The starting design is a 93-residue helical minibinder against ScpB, a subunit of the SMC-Scp complex, from Gemmatimonadota. All structures and binding effects described here come from computation, not experiment.

Target sequence, possibly a single domain: MAARPHRLSAASLETLAIIAYRQPIGRAEIEEIRGVNVGGVLKSLHERGLIDVVGRGEGLGRPLLYGTTPLFLEQFALRHLEELPRADELAVALRAEPRPL

Starting design: MSPEEEVRRILEKMAEAEDFDELIELAEEALDVVDKRFPDKIRRPLAVFAFILAITEAIKDLLEEEPPSEEVERKLEKLIEIIERLKELARRR

Backbone model:
């Protein structure tokens, strides 16, 4: 099999998208949106360096709040959370030879 | 199958895509699902963002396996066009 295990699962991608879009966000709200337990997914995303704890909530228990990291922006070629990869950024990443932006 | 289950199905296939042709086919399925199955202006951007993350990660992975060529560049341009279309759908009213 040529496939590499370093690509994120669908569960991880869905969770990561939620965090990127809604951060700062706690586990309970992520689980409410996903409809399933996300403990393992959060641990995996944290281990990959794509999310981190960015604060604590105001509610009972002061739940951890998550957000994306600078590595997340780098890995997905994003300048801002609302900015999708630009064609010139992906084209540059593809080639050995540079192209004008 | 619910729209959310369809999104997950496509994301799982994207995680396993082994070449650019397969990824393009999946990205086109993602466009169709987003366009036809997600009228909700809150959930549609989440689905789009998840697809774009999956497509971007798959592109980077596939580029490590395939040397640059005119054919690879054409396929990448196609994927970028699909990403732009997904972005437009995320912004629909």
């Amino acid at each position: 099999m040529a496939a590499r295990p370093h690509r994120l699962s669908a569960a991880s991608l869905e969770t990561l998208a939620i965090i990127a879009y809604r951060q700062p966000i706690g586990r309970a709200e992520i689980e409410e949106i996903r409809g399933v337990n996300v403990g393992g997914v959060l641990k995996s995303l944290h281990e990959r360096g794509l999310i981190d704890v960015v604060g604590r909530g105001e509610g009972l228990g002061r739940p951890l709040l998550y957000g994306t990291t600078p590595l997340f922006l780098e890995q997905f070629a994003l300048r801002h959370l609302e900015e999708l990869p630009r064609a010139d950024e992906l084209a540059v990443a593809l080639r050995a030879e540079p192209r004008p932006l | 199958m619910s729209p959310e289950e369809e999104v997950r199905r496509i994301l799982e296939k994207m995680a396993e895509a082994e070449d650019f042709d397969e990824l393009i086919e999946l990205a086109e399925e993602a466009l169709d699902v987003v366009d036809k199955r997600f009228p909700d202006k809150i959930r549609r951007p989440l689905a789009v963002f998840a697809f774009i993350l999956a497509i971007t990660e798959a592109i980077k992975d596939l580029l490590e396996e395939e040397p640059p060529s005119e054919e690879v560049e054409r396929k990448l341009e196609k994927l970028i066009e699909i990403i732009e279309r997904l972005k437009e759908l995320a912004r629909r009213r």

The binder's third helix lies along a largely hydrophobic surface. Its P45 and L46 meet target Y21, while its F49, I52, L53 and T56 cover a patch including target A17, F72, F76 and L84. Farther along, binder E57 hydrogen bonds to the backbone of target L8, and binder D61 pairs with target R7. The first helix sets L11 against target A10 and E14, and backbone groups around its end also hold target R7. The fourth helix touches target A87 and L90.

## Variant 1: position 11

Changing L to I at position 11 makes the modelled interaction much weaker. The side chain keeps target A10 but trades E14 for L13, and the binder shifts. Branching nearer the backbone probably suits this site poorly, so L11 stays.

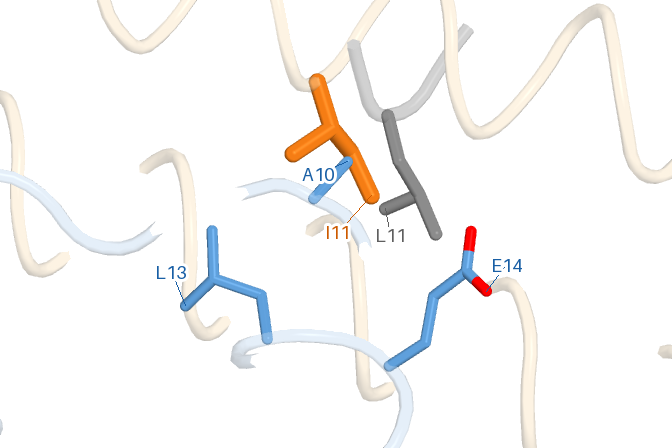
L to I at position 11, with the old side chain gray, the new one orange, and target A10, L13 and E14 blue. Each close-up shows one of several predicted models, with close polar atoms joined by dashes; some don't hold up in repeat predictions, and the text doesn't count them.

## Variant 2: positions 60 and 83

With K to D at position 60 and I to L at position 83, the ranking hardly moves, and neither is kept. Binder position 60 loses its hydrogen bond to the backbone of target Q75, while position 83 stays peripheral. New contacts in the shifted pose may compensate.

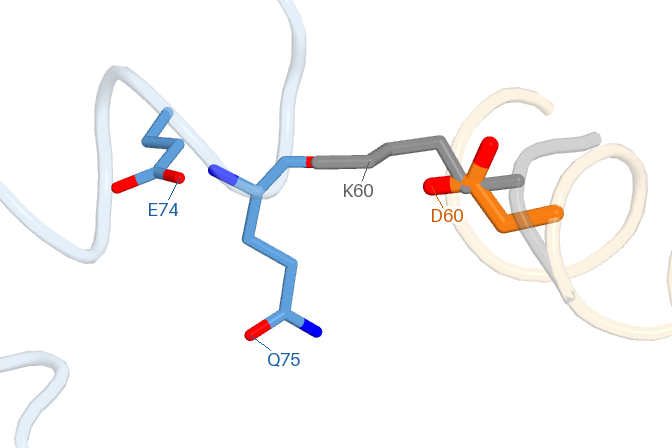
K to D at position 60, beside target E74 and Q75.

## Variant 3: position 57

E to Q at position 57 ranks higher and enters the working design. Both side chains rest against target R7 and L8 and hydrogen bond to the L8 backbone, but a neutral amide may be easier to bury there. The binder also shifts, bringing its E65 into a salt bridge with target R4 and its R8 against target E14.

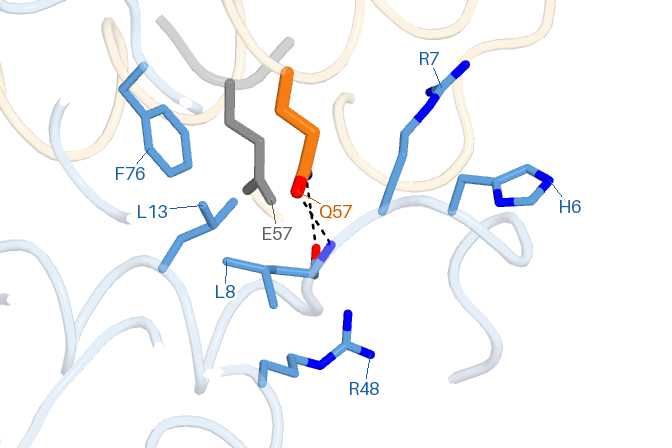
E to Q at position 57, with target residues including R7, L8 and L13.

## Variant 4: positions 15 and 49

Together, A to D at position 15 and F to P at position 49 are expected to reduce affinity sharply, and both are dropped. Binder D15 loses target A3 and R4, while P49 gives up target A17, A20, F72 and L84 for Y21. Proline may also distort the third helix, though the two effects cannot be separated.

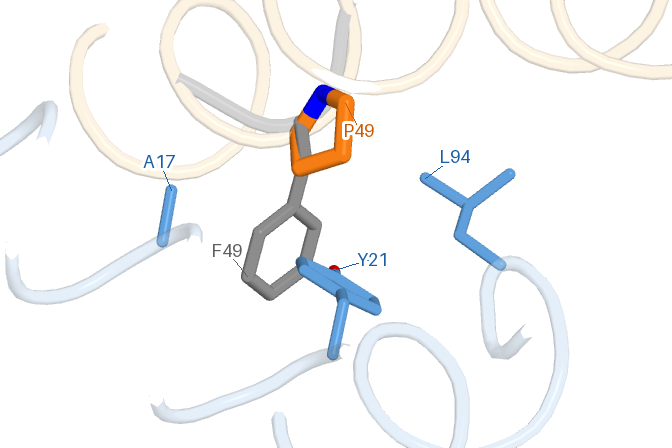
F to P at position 49 near target A17 and Y21, with the old binder laid onto the new pose.

## Variant 5: position 41

K to P at position 41 ranks about level and is not adopted. Although the pose moves, neither residue makes lasting contact with the target. Proline is generally easier to accommodate at the start of a helix, which may explain the tolerance.

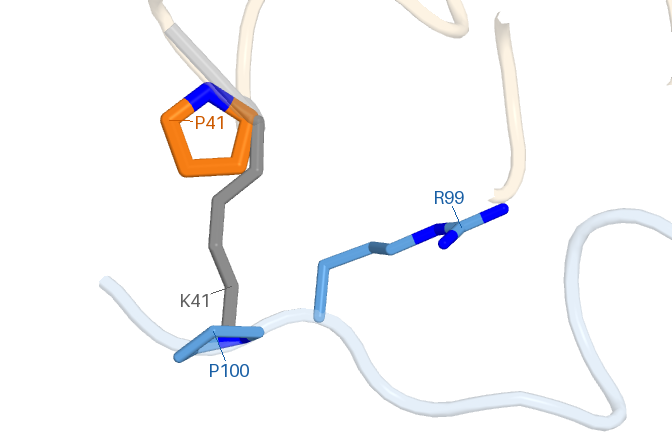
K to P at position 41 with target R99 and P100, the old binder overlaid on the new pose.

## Variant 6: position 18

E to L at position 18 leaves the modelled interaction about as strong, so E18 remains. Charged or hydrophobic, this binder loop residue only grazes target R4.

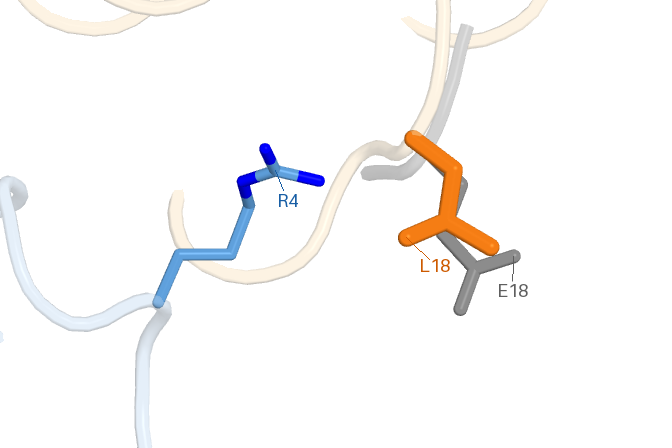
E to L at position 18, beside target R4.

## Variant 7: position 15

A to S at position 15 has little expected effect on affinity and is set aside. At the end of the first helix, serine keeps the backbone hydrogen bond to target R7 and adds a bond to the backbone of target L8. Losing target A3 and R4 plausibly cancels that gain.

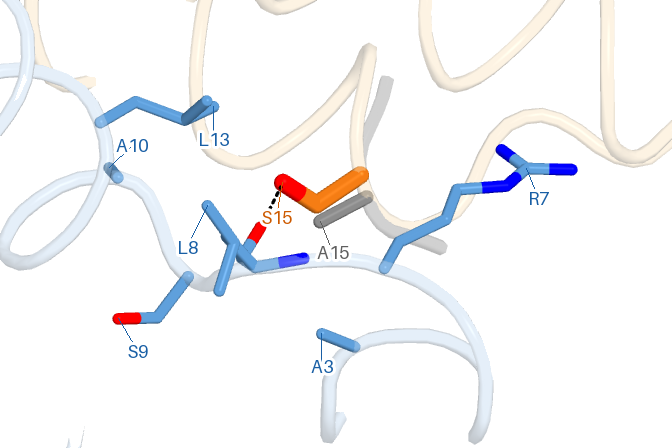
A to S at position 15, with target residues including A3, R7 and L8.

## Variant 8: positions 53 and 90

Combining L to I at position 53 with A to G at position 90 ranks far lower, and neither is retained. Binder I53 keeps target F72 and F76 but exchanges L16 and A17 for L13. Binder position 90 has no stable contact, though glycine could loosen the fourth helix. Either change may contribute.

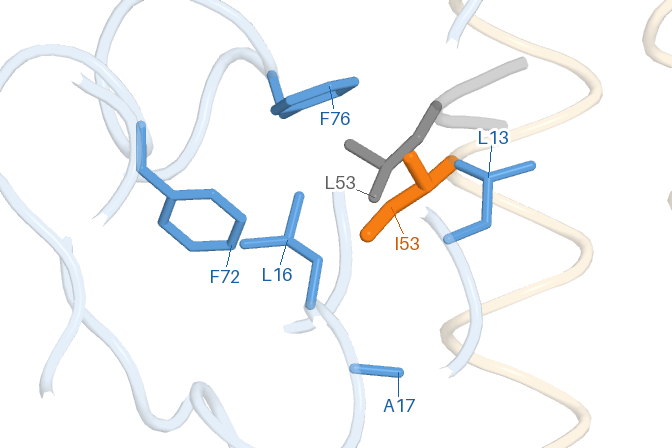
L to I at position 53, among target L13, L16, A17, F72 and F76.

## Variant 9: position 11

L to W at position 11 greatly weakens the modelled interaction and is discarded. Tryptophan still meets target A10 and E14, but the pose moves and binder R8 no longer packs against E14. Since isoleucine also fares badly, the site appears sensitive to both shape and size.

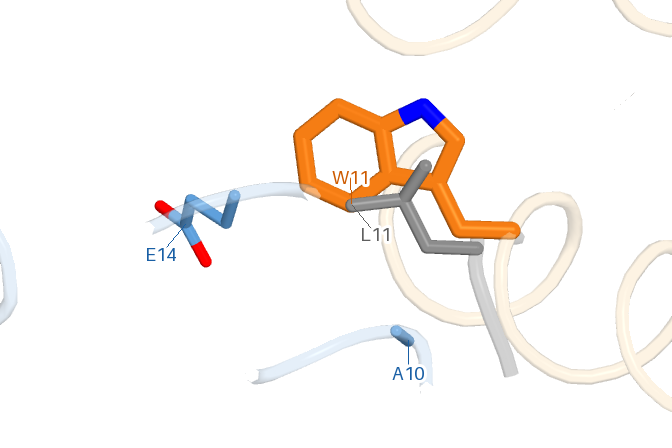
L to W at position 11, beside target A10 and E14.

## Variant 10: position 49

F to I at position 49 is expected to enhance affinity and joins Q57 in the working design. The side chain keeps target A17 and trades A20, F72 and L84 for Y21, while binder Q57 gains target L13. A compact aliphatic group may seat the third helix better than the ring does.

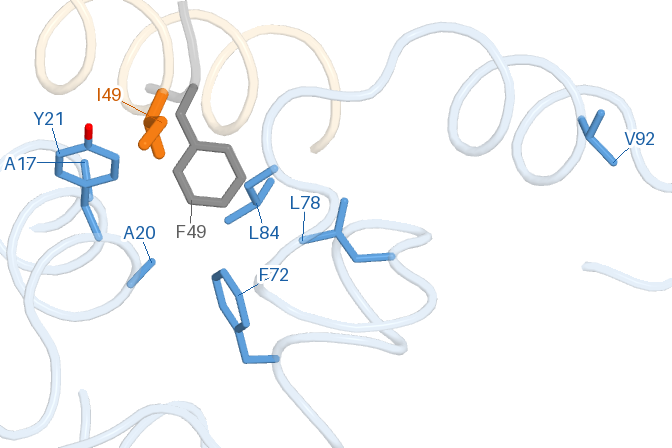
F to I at position 49, with target residues including A17, A20, Y21 and F72.

## Variant 11: position 53

Made alone, L to I at position 53 ranks lower, so leucine stays. Isoleucine holds target L16, F72 and F76, but again loses A17 and picks up L13. Hydrophobicity is nearly unchanged, suggesting that leucine's shape or greater helix preference matters here.

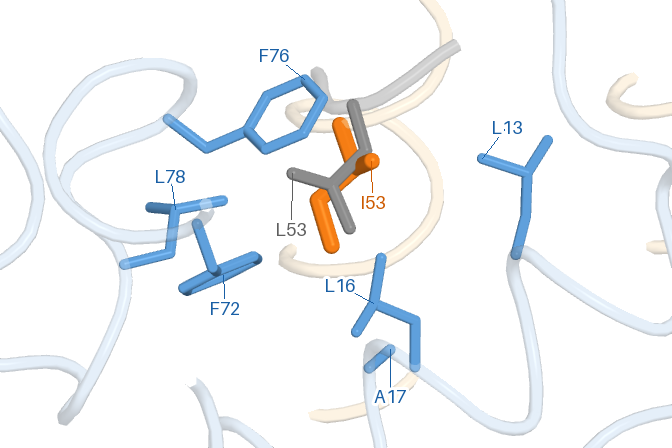
L to I at position 53, with target L13, L16, A17, F72, F76 and L78.

## Variant 12: positions 15 and 61

After A to R at position 15 and D to N at position 61, the modelled interaction gets weaker, and both are dropped. Binder R15 leaves target A3 and R4 to lie along R7 and S9. Binder N61 lacks the salt bridges to target R4 and R7, and the backbones of binder M14 and A17 release R7. A looser hold on these arginines is a likely cause, though neither change is isolated.

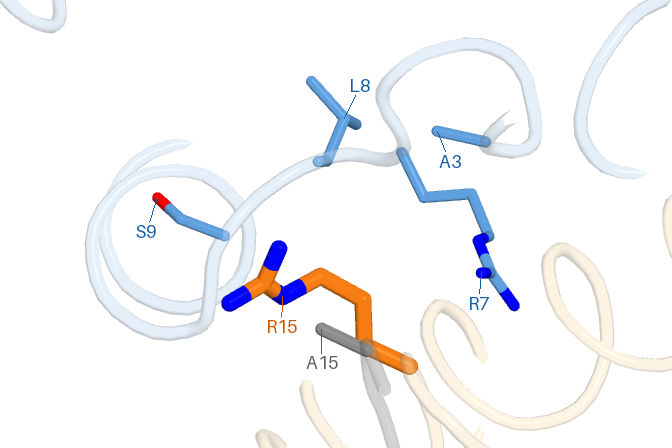
A to R at position 15, near target A3, R7, L8 and S9.

## Variant 13: positions 18 and 84

E to D at position 18 with E to G at position 84 ranks much the same and is not carried forward. Binder D18 gains a salt bridge to target R4, while G84 in the fourth helix loses target A87. The effects may cancel, or both may be small.

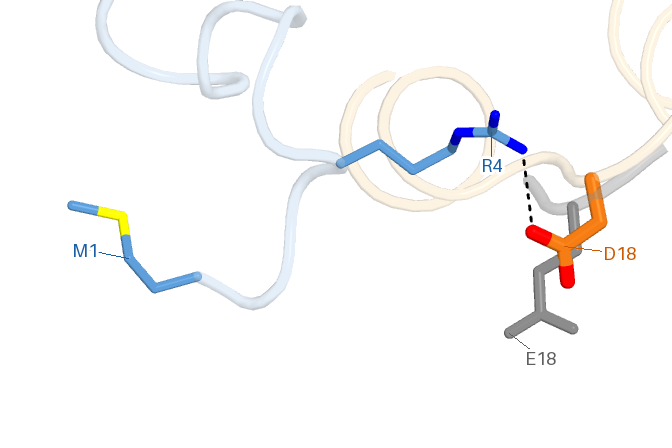
E to D at position 18, with target M1 and R4.

## Variant 14: positions 45 and 60

With P to T at position 45 and K to L at position 60, the modelled interaction gets stronger, and both enter the working design. Binder T45 keeps target Y21 and adds P85, and binder K87 gains a hydrogen bond to the backbone of target E83. Binder L60 gives up bonds to the backbones of target E74 and Q75, so these appear dispensable, as does the lost contact between binder L53 and target A17. Neither change can take the credit alone.

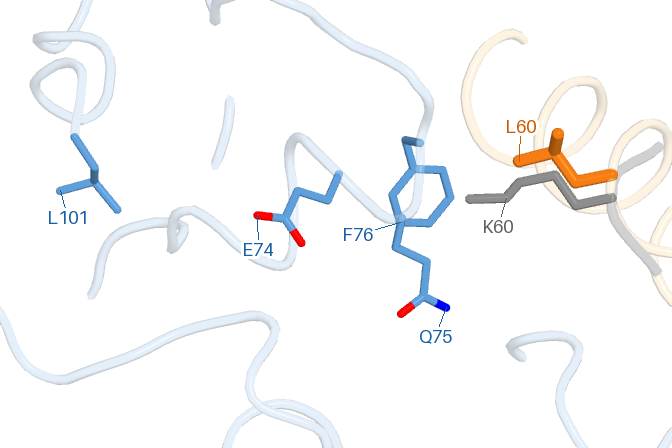
K to L at position 60, near target E74, Q75 and F76.

## Variant 15: position 46

L to K at position 46 is expected to reduce affinity substantially and is rejected. Lysine stays on target Y21 but leaves I18 for I33. Placing a charge on this hydrophobic patch probably costs more than the new contact returns.

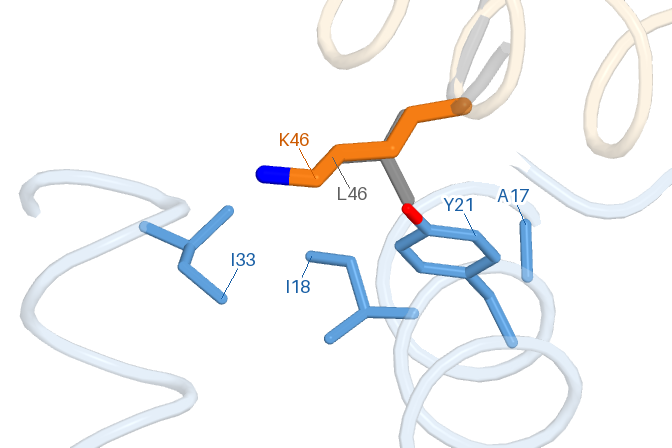
L to K at position 46, among target A17, I18, Y21 and I33.

## Variant 16: positions 45 and 54

T to F at position 45 plus A to F at position 54 ranks far lower, and neither is kept. Beforehand, binder T45 rests on target Y21 and P85, and A54 just brushes target L13. The variant cannot be placed reliably, so crowding by the rings is only a guess.

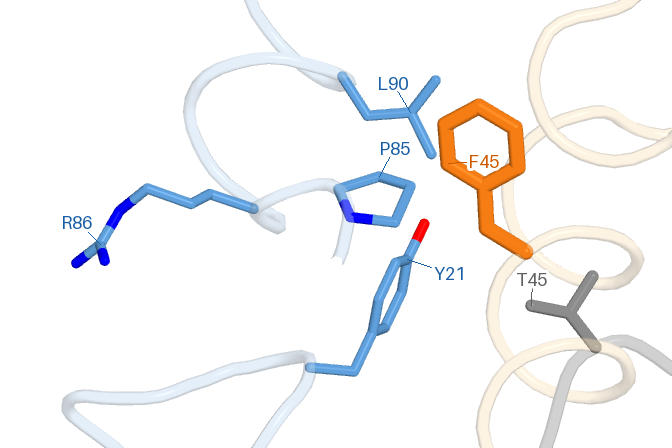
T to F at position 45, with target Y21, P85, R86 and L90.

## Variant 17: position 42

I to L at position 42 leaves predicted affinity about the same, and I42 stays. Early in the third helix, leucine turns a glancing contact with target Y21 into fuller packing. That may add little because binder positions 45, 46 and 49 already surround this tyrosine.

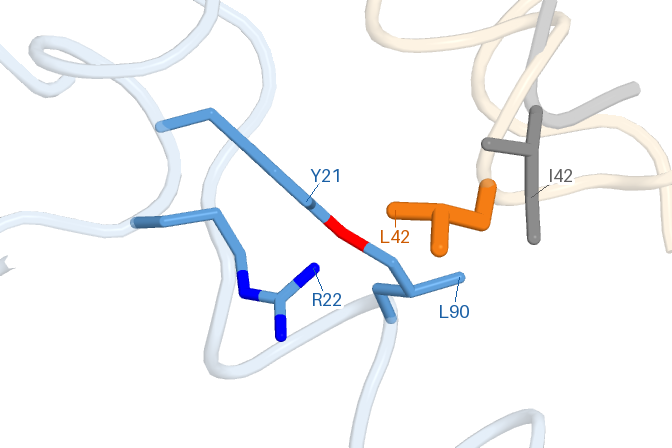
I to L at position 42, near target Y21, R22 and L90.

## Variant 18: positions 46 and 61

L to V at position 46 with D to Q at position 61 weakens the modelled interaction, and both are left out. The smaller V46 still meets target I18 and Y21. Binder Q61 touches target R4 and R7 and hydrogen bonds to R7, but both salt bridges disappear. Lost charge pairing would fit variant 12 too, although valine may share the cost.

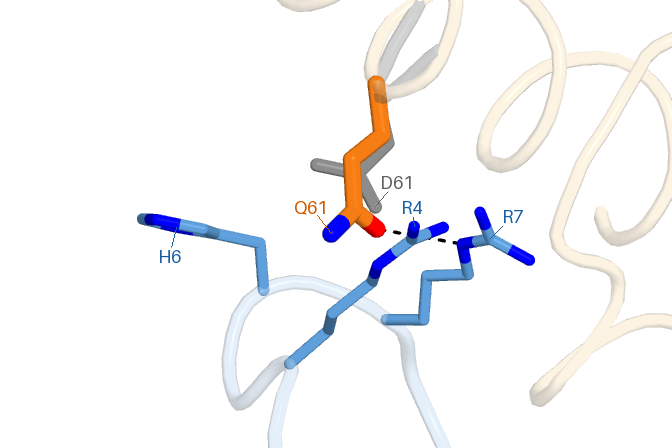
D to Q at position 61, beside target R4, H6 and R7.

## The final design and what the target favors

Variant 14 is the best overall and ranks far above the start. It carries P to T at position 45, F to I at position 49, E to Q at position 57 and K to L at position 60.

Final design: MSPEEEVRRILEKMAEAEDFDELIELAEEALDVVDKRFPDKIRRTLAVIAFILAITQAILDLLEEEPPSEEVERKLEKLIEIIERLKELARRR

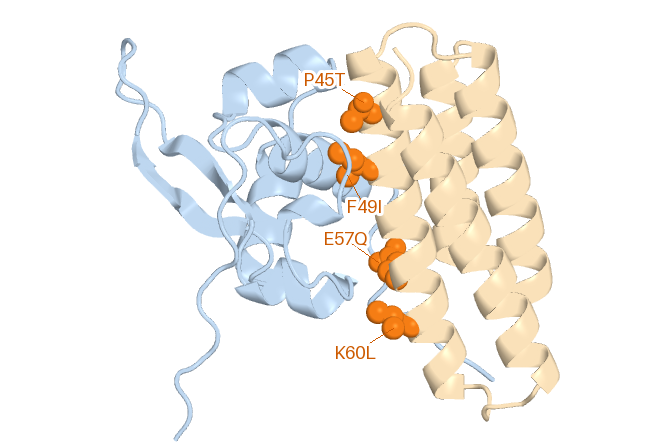
The final complex, with the target pale blue, the binder pale orange and side chains that differ from the start as orange spheres.

The predictions favor a third helix that presents medium-sized aliphatic side chains: L46 against target I18 and Y21, I49 against target A17, Y21, L84 and P85, and L53 against target L16, F72 and F76. On the first helix, they prefer L11 against target A10 and E14. Binder T45 and L60 are supported only as a pair.

At the target's N-terminal loop, the models favor a neutral amide at binder position 57 and, less certainly, an acid at 61 to pair with target R4 and R7. Binder E65 and the backbones of M14, A15 and A17 complete that network, with a small residue at 15 the safer choice. Binder positions 18, 41 and 42 tolerate the changes tried.

The predictions argue against isoleucine at binder positions 11 and 53, tryptophan at 11 and lysine at 46. Proline at 49 and large rings at 45 and 54 also look risky, though that evidence comes only from paired changes.